# Side-chain swaps in a nanobody against a Gordonibacter HTH luxR-type protein

The target, an HTH luxR-type domain-containing protein from Gordonibacter, had the sequence: MSSKPSGEPKRADTPWRRTCRGIAELYKLSPRETEIFFLIAKGRNAEYVQQKLVISMHTAKTHIANIYHKLGVHSSQEMLSLIEMFREEDIKSQKQD

The starting nanobody had the sequence: DVQLQESGGGSVQAGGSLTLSCTASGLDVSRYIMGWYRQAPGKERELIATILTRGSIPYKDSVQGRFIITRDNTGDNTKSTVTLQMNRLKPEDTAVYYCNTRIFLGGPETWGQGTRVTVSS

The two are predicted to dock like this:
Amino acid sequence: MSSKPSGEPKRADTPWRRTCRGIAELYKLSPRETEIFFLIAKGRNAEYVQQKLVISMHTAKTHIANIYHKLGVHSSQEMLSLIEMFREEDIKSQKQD
Amino acid sequence: DVQLQESGGGSVQAGGSLTLSCTASGLDVSRYIMGWYRQAPGKERELIATILTRGSIPYKDSVQGRFIITRDNTGDNTKSTVTLQMNRLKPEDTAVYYCNTRIFLGGPETWGQGTRVTVSS
Repeated sequence: MSSKPSGEPKRADTPWRRTCRGIAELYKLSPRETEIFFLIAKGRNAEYVQQKLVISMHTAKTHIANIYHKLGVHSSQEMLSLIEMFREEDIKSQKQD
Repeated sequence: DVQLQESGGGSVQAGGSLTLSCTASGLDVSRYIMGWYRQAPGKERELIATILTRGSIPYKDSVQGRFIITRDNTGDNTKSTVTLQMNRLKPEDTAVYYCNTRIFLGGPETWGQGTRVTVSS
């Protein structure tokens, strides 16, 4: 089953999801890349992406590589560090009373 | 409300350097995400670098190693100056360069007026 495109959410995103959505928009990830980005940002690997989205392993790895290229990172650790840097900025800006 | 003031644009020959500057002023503006974007004629505006309170995140591989982004904040957090040092400029770097701020990702953006950079061969 192909995943449905991310539609308009009916309720507010969690802080983590909001950060990831902002990163996807900032770095111009495609809709498919954004979908996969949400999965790998939670620590899912290529096998999970393959099964969840019903795509080949080659296709899953290709999308992940393209995401890394657009983000300017070379590993899941670098990607998670990037997300955490933006998350820390979002937390600081929302810490205002 | 945030106020942005950009400077440093101009014309240079290929291989030259320019420094762009953007000063953001406003309450707690030093906490804001700031970035540099550029728009070449007939192209969409694109992100070239993002700067956080802790460090910078260069976006485009084509400018990596040539462009350096830095940030300096006032101690009372009411001003933040972001500098884009552009080295070894190429004709394809010709564009209008825009400074941008936002409180958080996905939040309202404030844009500068743009500063033109022209690189001739």

The site lay mainly on helical stretches of the target, spanning Thr19 to Tyr27, His69 to Lys70 and Leu82 to Gln96, with loop residues Lys28, Gly72, His74 and Asp97 alongside. Numbering runs sequentially along each chain, with no antibody scheme applied. All structures and effects came from computational assessment of the interface, and none from experiment.

Each mutant was built on and compared with the baseline, the best design up to that point. The first baseline was the starting nanobody, which could not be placed reliably on the target.

## Histidine in place of Leu52

Histidine in place of Leu52, in CDR2, gave a predicted loss, and the baseline stood. The swap replaced an aliphatic side chain with a polar ring, but neither design had a dependable pose from which to explain the result.

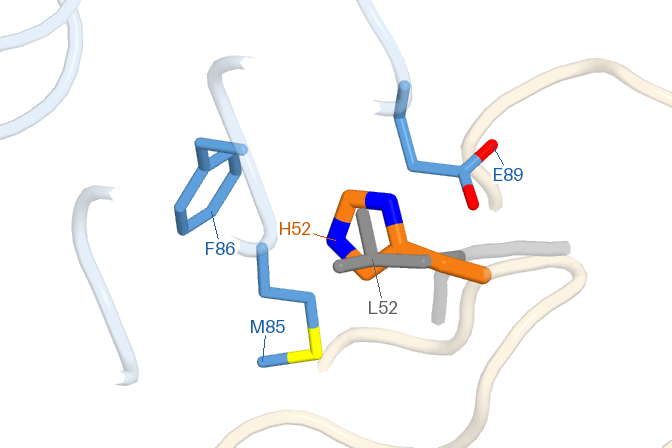
Histidine (orange) in place of Leu52 (gray), with target residues Met85, Phe86 and Glu89 (blue). The close-ups each come from a single predicted structure, whose polar contacts are dashed; the text follows the consensus of the predictions, so the two can differ.

## Tryptophan in place of Arg54

Tryptophan in place of Arg54, also in CDR2, was predicted to be damaging and was dropped. A large aromatic group replaced a positive charge, and the binding mode remained too uncertain to interpret.

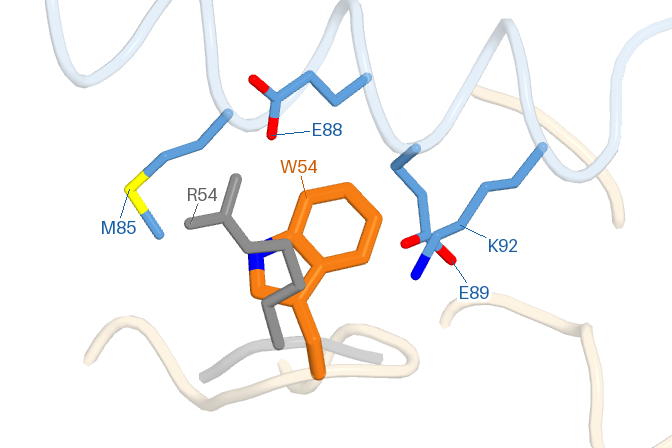
Tryptophan in place of Arg54, with target Met85, Glu88, Glu89 and Lys92.

## Alanine, glycine and serine in place of Ser56, Leu105 and Gly107

Alanine in place of Ser56 in CDR2, with glycine in place of Leu105 and serine in place of Gly107 in CDR3, produced a large predicted gain. All three swaps entered the baseline.

A well-defined complex now emerged. Ala56 rested against target Met85, a suitable partner for a methyl group. Gly105 only grazed target Gly22 and Glu25, and Ser107 made no consistent contact. Altered CDR3 flexibility may have helped, but no single swap could be credited.

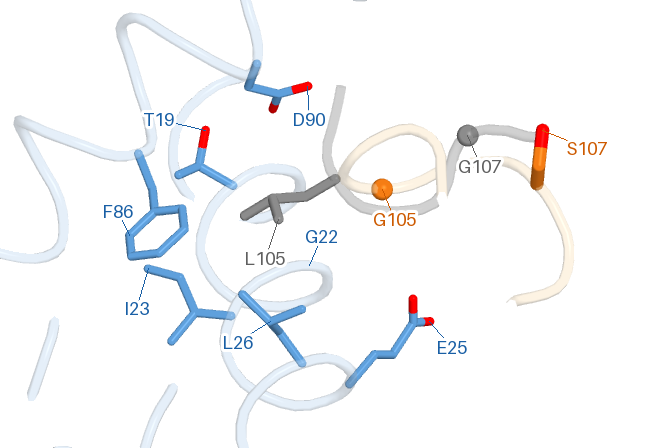
Glycine in place of Leu105 and serine in place of Gly107, with target Gly22, Glu25, Leu26 and Phe86 among the residues drawn.

## Tyrosine, valine and valine in place of Ile33, Ala56 and Phe104

A mutant with tyrosine in place of Ile33 and valine in place of both Ala56 and Phe104 suffered a large predicted loss and was discarded.

In the baseline, Ile33 of CDR1 lay against target Leu26 and Glu89, and Ala56 against Met85. Phe104 of CDR3 reached target Thr19, Gly22, Ile23, Phe86, Glu89 and Asp90. The mutant had no reliable pose. Enlarging two packed side chains while shrinking a third plausibly spoiled the fit.

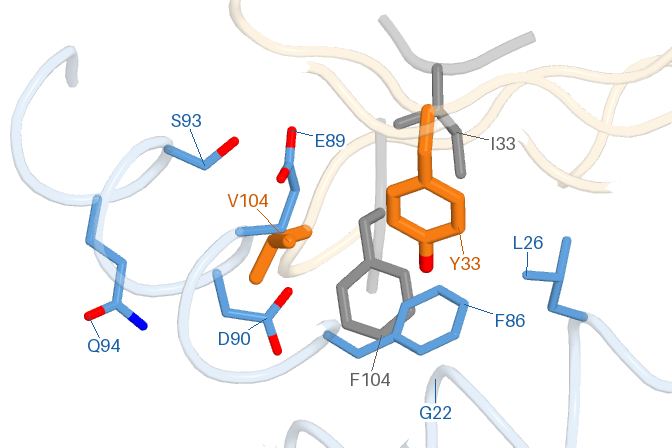
Valine in place of Phe104 and tyrosine in place of Ile33, with target residues including Gly22, Leu26, Phe86 and Glu89.

## Serine in place of Arg54

Serine in place of Arg54 was predicted to be advantageous, and this mutant became the baseline.

The arginine had merely brushed target Glu88, Glu89 and Lys92, whereas Ser54 formed a backbone hydrogen bond to Glu89. Nanobody Thr53 gained a backbone hydrogen bond to target Lys92, while nanobody Ser30 lost one. A small, neutral residue probably let CDR2 settle against the helix without bringing a positive charge near Lys92.

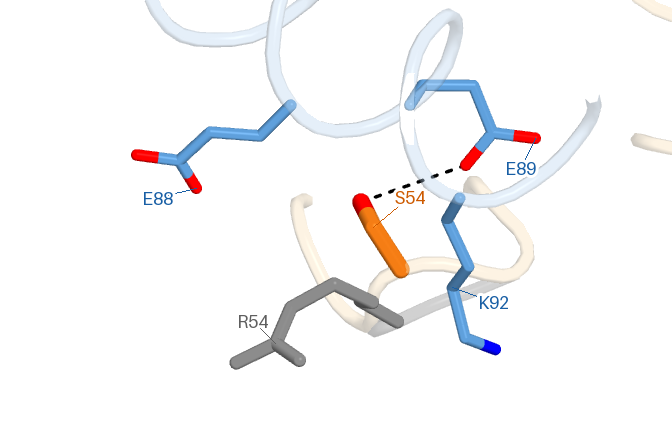
Serine in place of Arg54, with target Glu88, Glu89 and Lys92.

## Serine, arginine and tyrosine in place of Thr53, Ser54 and Pro58

A large predicted loss followed from serine in place of Thr53, arginine in place of Ser54 and tyrosine in place of Pro58, all in CDR2. None was kept.

Ser53 retained the threonine's hydrogen bonds to target Glu89, but lost its packing there and its backbone bond to Lys92. Arg54 gave up the serine's bond to Glu89 and lay against the like-charged Lys92. Tyr58 met target Tyr27 instead of Met85 and Phe86, which the proline had covered, and nanobody Asp61 left target Gly72. Both repulsion and lost packing could have contributed.

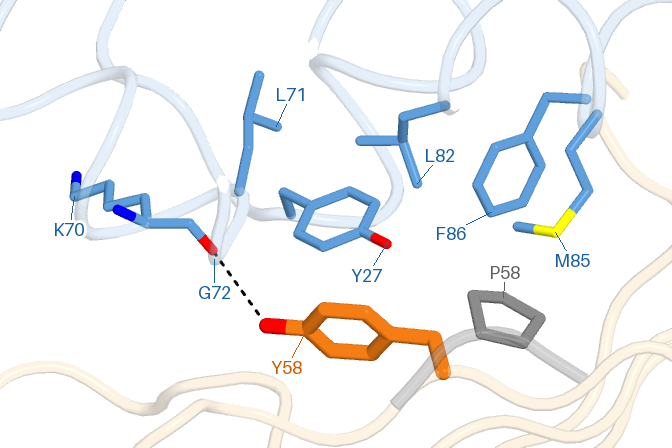
Tyrosine in place of Pro58, with target residues including Tyr27, Gly72, Met85 and Phe86.

## Lysine in place of Gly105

Lysine in place of Gly105 was predicted to be severely damaging and was rejected. The glycine had only skimmed target Gly22 and Glu25. Although Glu25 might have paired with a lysine, no trustworthy pose remained. The contacts did not explain this, though the loop may have benefited from glycine's conformational freedom.

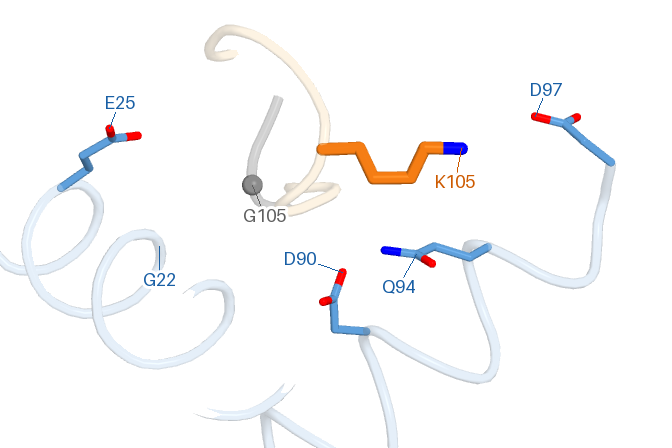
Lysine in place of Gly105, with target Gly22, Glu25, Asp90, Gln94 and Asp97.

## Aspartate, valine and tryptophan in place of Thr53, Ala56 and Phe104

Combining aspartate in place of Thr53, valine in place of Ala56 and tryptophan in place of Phe104 brought a large predicted loss, leaving the baseline unchanged.

The complex could no longer be modelled with confidence. Aspartate put a negative charge where threonine had hydrogen-bonded to target Glu89, a likely source of repulsion. The two bulkier side chains may also have crowded target Met85 and the surface around Gly22 and Phe86.

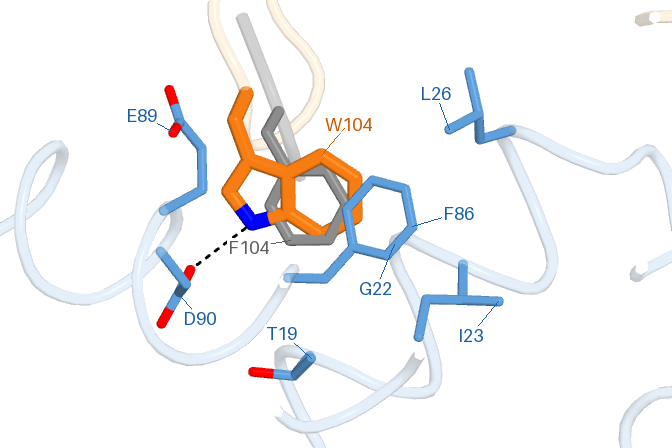
Tryptophan in place of Phe104, with target residues including Gly22, Ile23, Phe86 and Glu89.

## Histidine in place of Ile33

On its own, histidine in place of Ile33 caused a large predicted loss and was set aside. The isoleucine had packed against target Leu26 and Glu89, while the mutant had no settled pose. A flat, polar ring was presumably a poor substitute for a branched hydrocarbon beside Leu26.

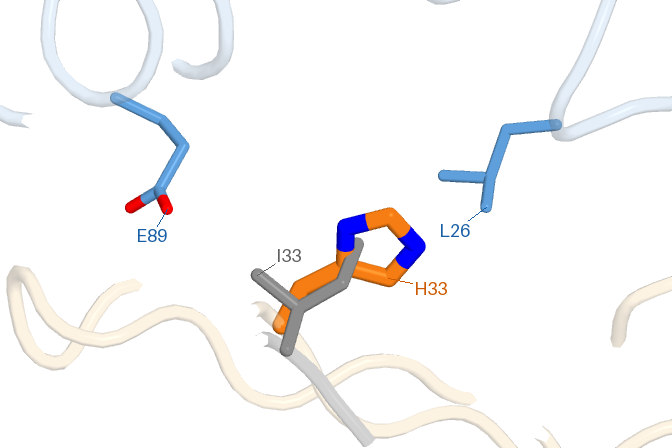
Histidine in place of Ile33, overlaid on the baseline's pose, with target Leu26 and Glu89.

## Proline, isoleucine and leucine in place of Ser54, Phe104 and Gly105

Proline in place of Ser54, isoleucine in place of Phe104 and leucine in place of Gly105 were together predicted to be highly damaging, and were not adopted.

No clear binding mode survived. Proline lacks an amide hydrogen and may have disrupted the backbone bond to target Glu89. Isoleucine offered less surface than the phenyl ring, and leucine restricted a previously flexible position. Their separate effects were unresolved.

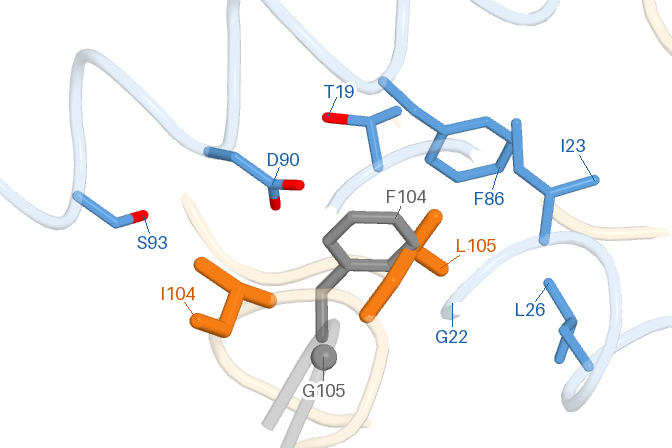
Isoleucine in place of Phe104 and leucine in place of Gly105, with target residues including Gly22, Ile23, Phe86 and Asp90.

## Glutamine in place of Leu52

With glutamine in place of Leu52, the predicted loss was large, so leucine stayed.

Leucine had packed against target Met85, Phe86 and Glu89, but glutamine scarcely reached Phe86. Other contacts also disappeared: nanobody Thr53 with target Lys92, Asp61 with Gly72, and Phe104 with Glu89. This suggested that a nonpolar residue on the Met85–Phe86 patch helped seat the wider interface.

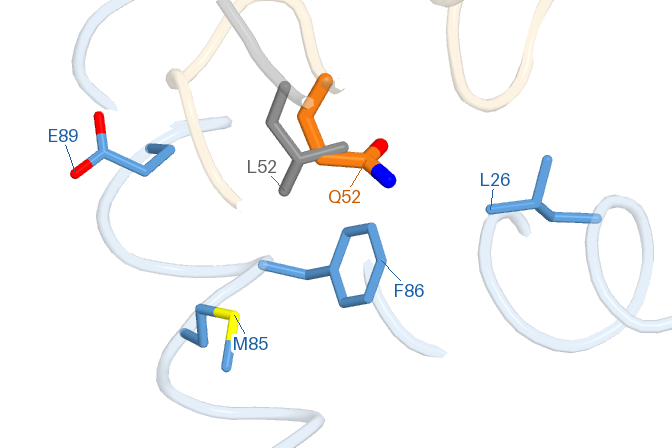
Glutamine in place of Leu52, with target Leu26, Met85, Phe86 and Glu89.

## Isoleucine in place of Arg102

Isoleucine in place of Arg102, in CDR3, led to a large predicted loss and was not retained. The arginine had formed a salt bridge with target Glu25 while lying near the like-charged Lys28. Without it the pose became uncertain, suggesting that the bridge outweighed the repulsion.

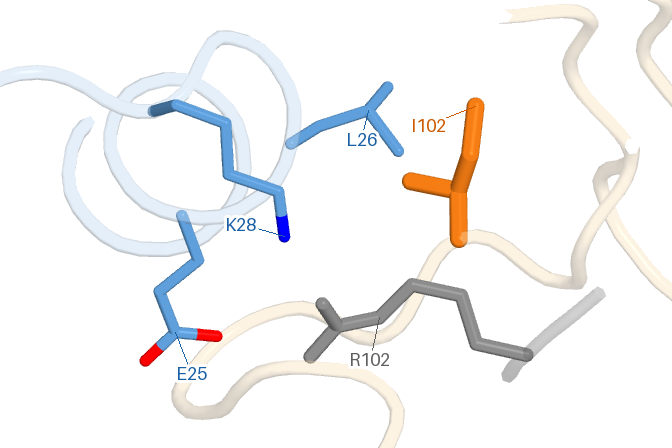
Isoleucine in place of Arg102, overlaid on the baseline's pose, with target Glu25, Leu26 and Lys28.

## Glutamate in place of Leu52

Glutamate in place of Leu52 was predicted to be strongly damaging, and the baseline held.

It still packed against target Phe86 and Glu89, but lost Met85 and brought its carboxylate close to that of Glu89. Nanobody Thr53 lost its bond to target Lys92, and Phe104 its contact with Glu89. Since neutral glutamine had also fared badly, reduced hydrophobic packing was the likelier common cause, with repulsion a possible extra cost.

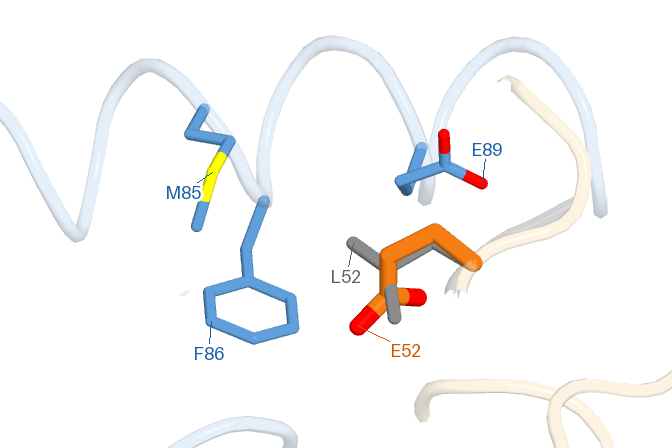
Glutamate in place of Leu52, with target Met85, Phe86 and Glu89.

## Arginine, tyrosine and leucine in place of Ser54, Pro58 and Gly105

The mutant carrying arginine in place of Ser54, tyrosine in place of Pro58 and leucine in place of Gly105 showed a large predicted loss and went no further.

Arg54 kept the backbone bond to target Glu89 but approached Lys92, to which nanobody Thr53 no longer bonded. Tyr58 exchanged target Met85 and Phe86 for packing on Tyr27 and a hydrogen bond to the Leu71 backbone. Leu105 packed against target Gly22 and Phe86, so this position could physically hold a side chain. The new contacts apparently did not offset the disturbance to CDR2.

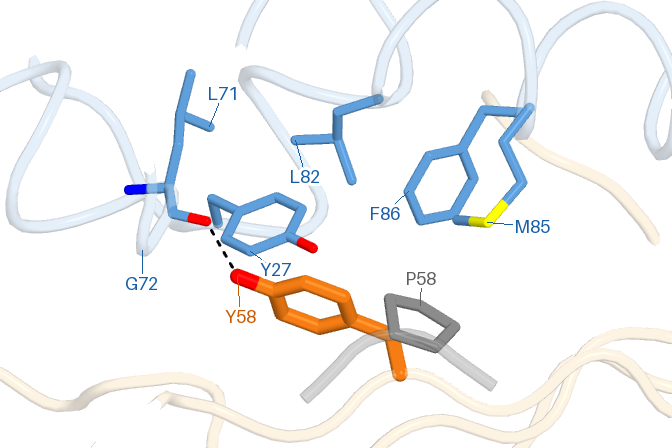
Tyrosine in place of Pro58, with target residues including Tyr27, Leu71, Met85 and Phe86.

## Leucine, valine and isoleucine in place of Ser30, Ala56 and Phe104

Leucine in place of Ser30, valine in place of Ala56 and isoleucine in place of Phe104 jointly gave a large predicted loss and were discarded.

In CDR1, Leu30 made no lasting contact where serine had formed a backbone hydrogen bond to target Gln96. Val56 hardly met target Met85. Ile104 kept target Gly22, Phe86 and Asp90 but lost Thr19, Ile23 and Glu89. Nanobody Arg102 gained packing on target Leu26, but the salt bridge from nanobody Glu44 to target Lys70 vanished, as did the backbone bonds from Thr53 to Lys92 and Ser54 to Glu89. The damage was too widespread to assign to one swap.

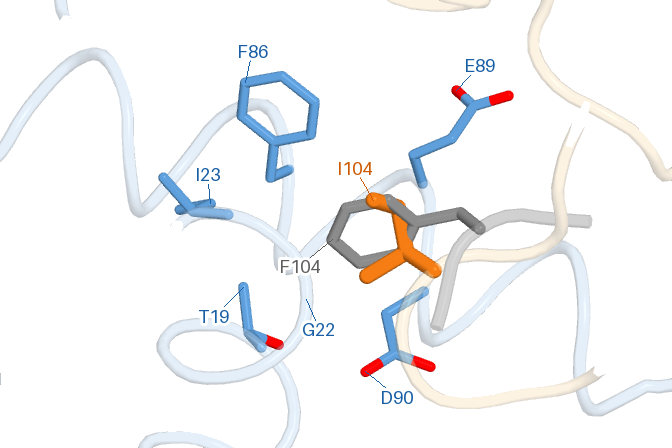
Isoleucine in place of Phe104, with target Thr19, Gly22, Ile23, Phe86, Glu89 and Asp90.

## Asparagine in place of Phe104

Asparagine in place of Phe104 was predicted to be very damaging and was rejected. The ring had bridged the target stretches around Ile23 and Phe86, and the mutant could not be placed with confidence. A short, polar amide presumably could not replace that broad packing surface.

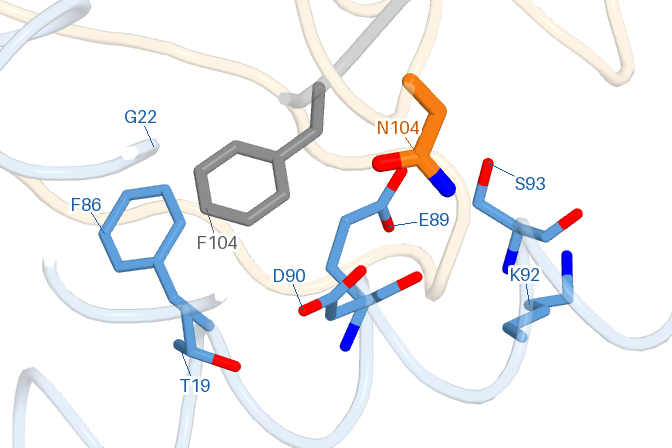
Asparagine in place of Phe104, overlaid on the baseline's pose, with target residues including Thr19, Gly22, Phe86 and Glu89.

## The resulting design and the target's preferences

The best design overall carried serine in place of Arg54, alanine in place of Ser56, glycine in place of Leu105 and serine in place of Gly107. It showed a large predicted gain over the start, and its interface was modelled with confidence.

Its sequence was: DVQLQESGGGSVQAGGSLTLSCTASGLDVSRYIMGWYRQAPGKERELIATILTSGAIPYKDSVQGRFIITRDNTGDNTKSTVTLQMNRLKPEDTAVYYCNTRIFGGSPETWGQGTRVTVSS

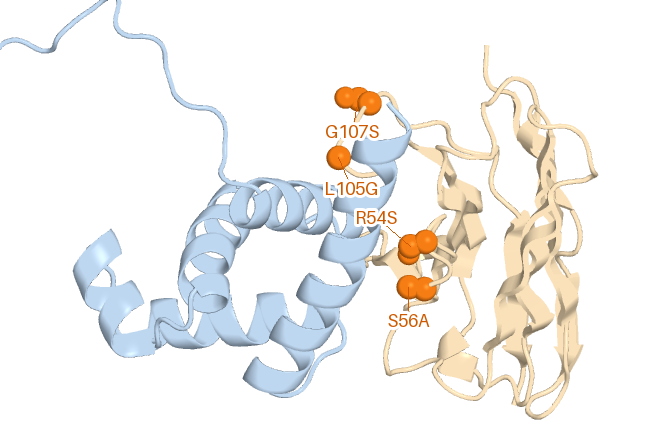
The final complex, with the target pale blue, the nanobody pale orange and the side chains that differ from the start as orange spheres.

The predictions favored nonpolar coverage of the target's helices: nanobody Phe104 across Gly22, Ile23 and Phe86, Leu52 on Met85 and Phe86, and Ile33 on Leu26. Single polar swaps were damaging at all three positions. Nanobody Ala56 and Pro58 added compact packing on Met85, although larger residues there were tested only in combination.

Around this core, the models favored Arg102 paired with target Glu25, glycine at nanobody position 105, and a small, neutral residue at 54, with Thr53 and Ser54 hydrogen-bonding to target Glu89. Salt bridges from nanobody Arg31, Glu44 and Glu109 to target Asp97, Lys70 and Lys28, respectively, completed the rim but were never tested directly.

The predictions argued against polar residues in the core, acids beside target Glu89, a long basic side chain beside target Lys92, lysine at nanobody position 105, and removal of the partner for target Glu25.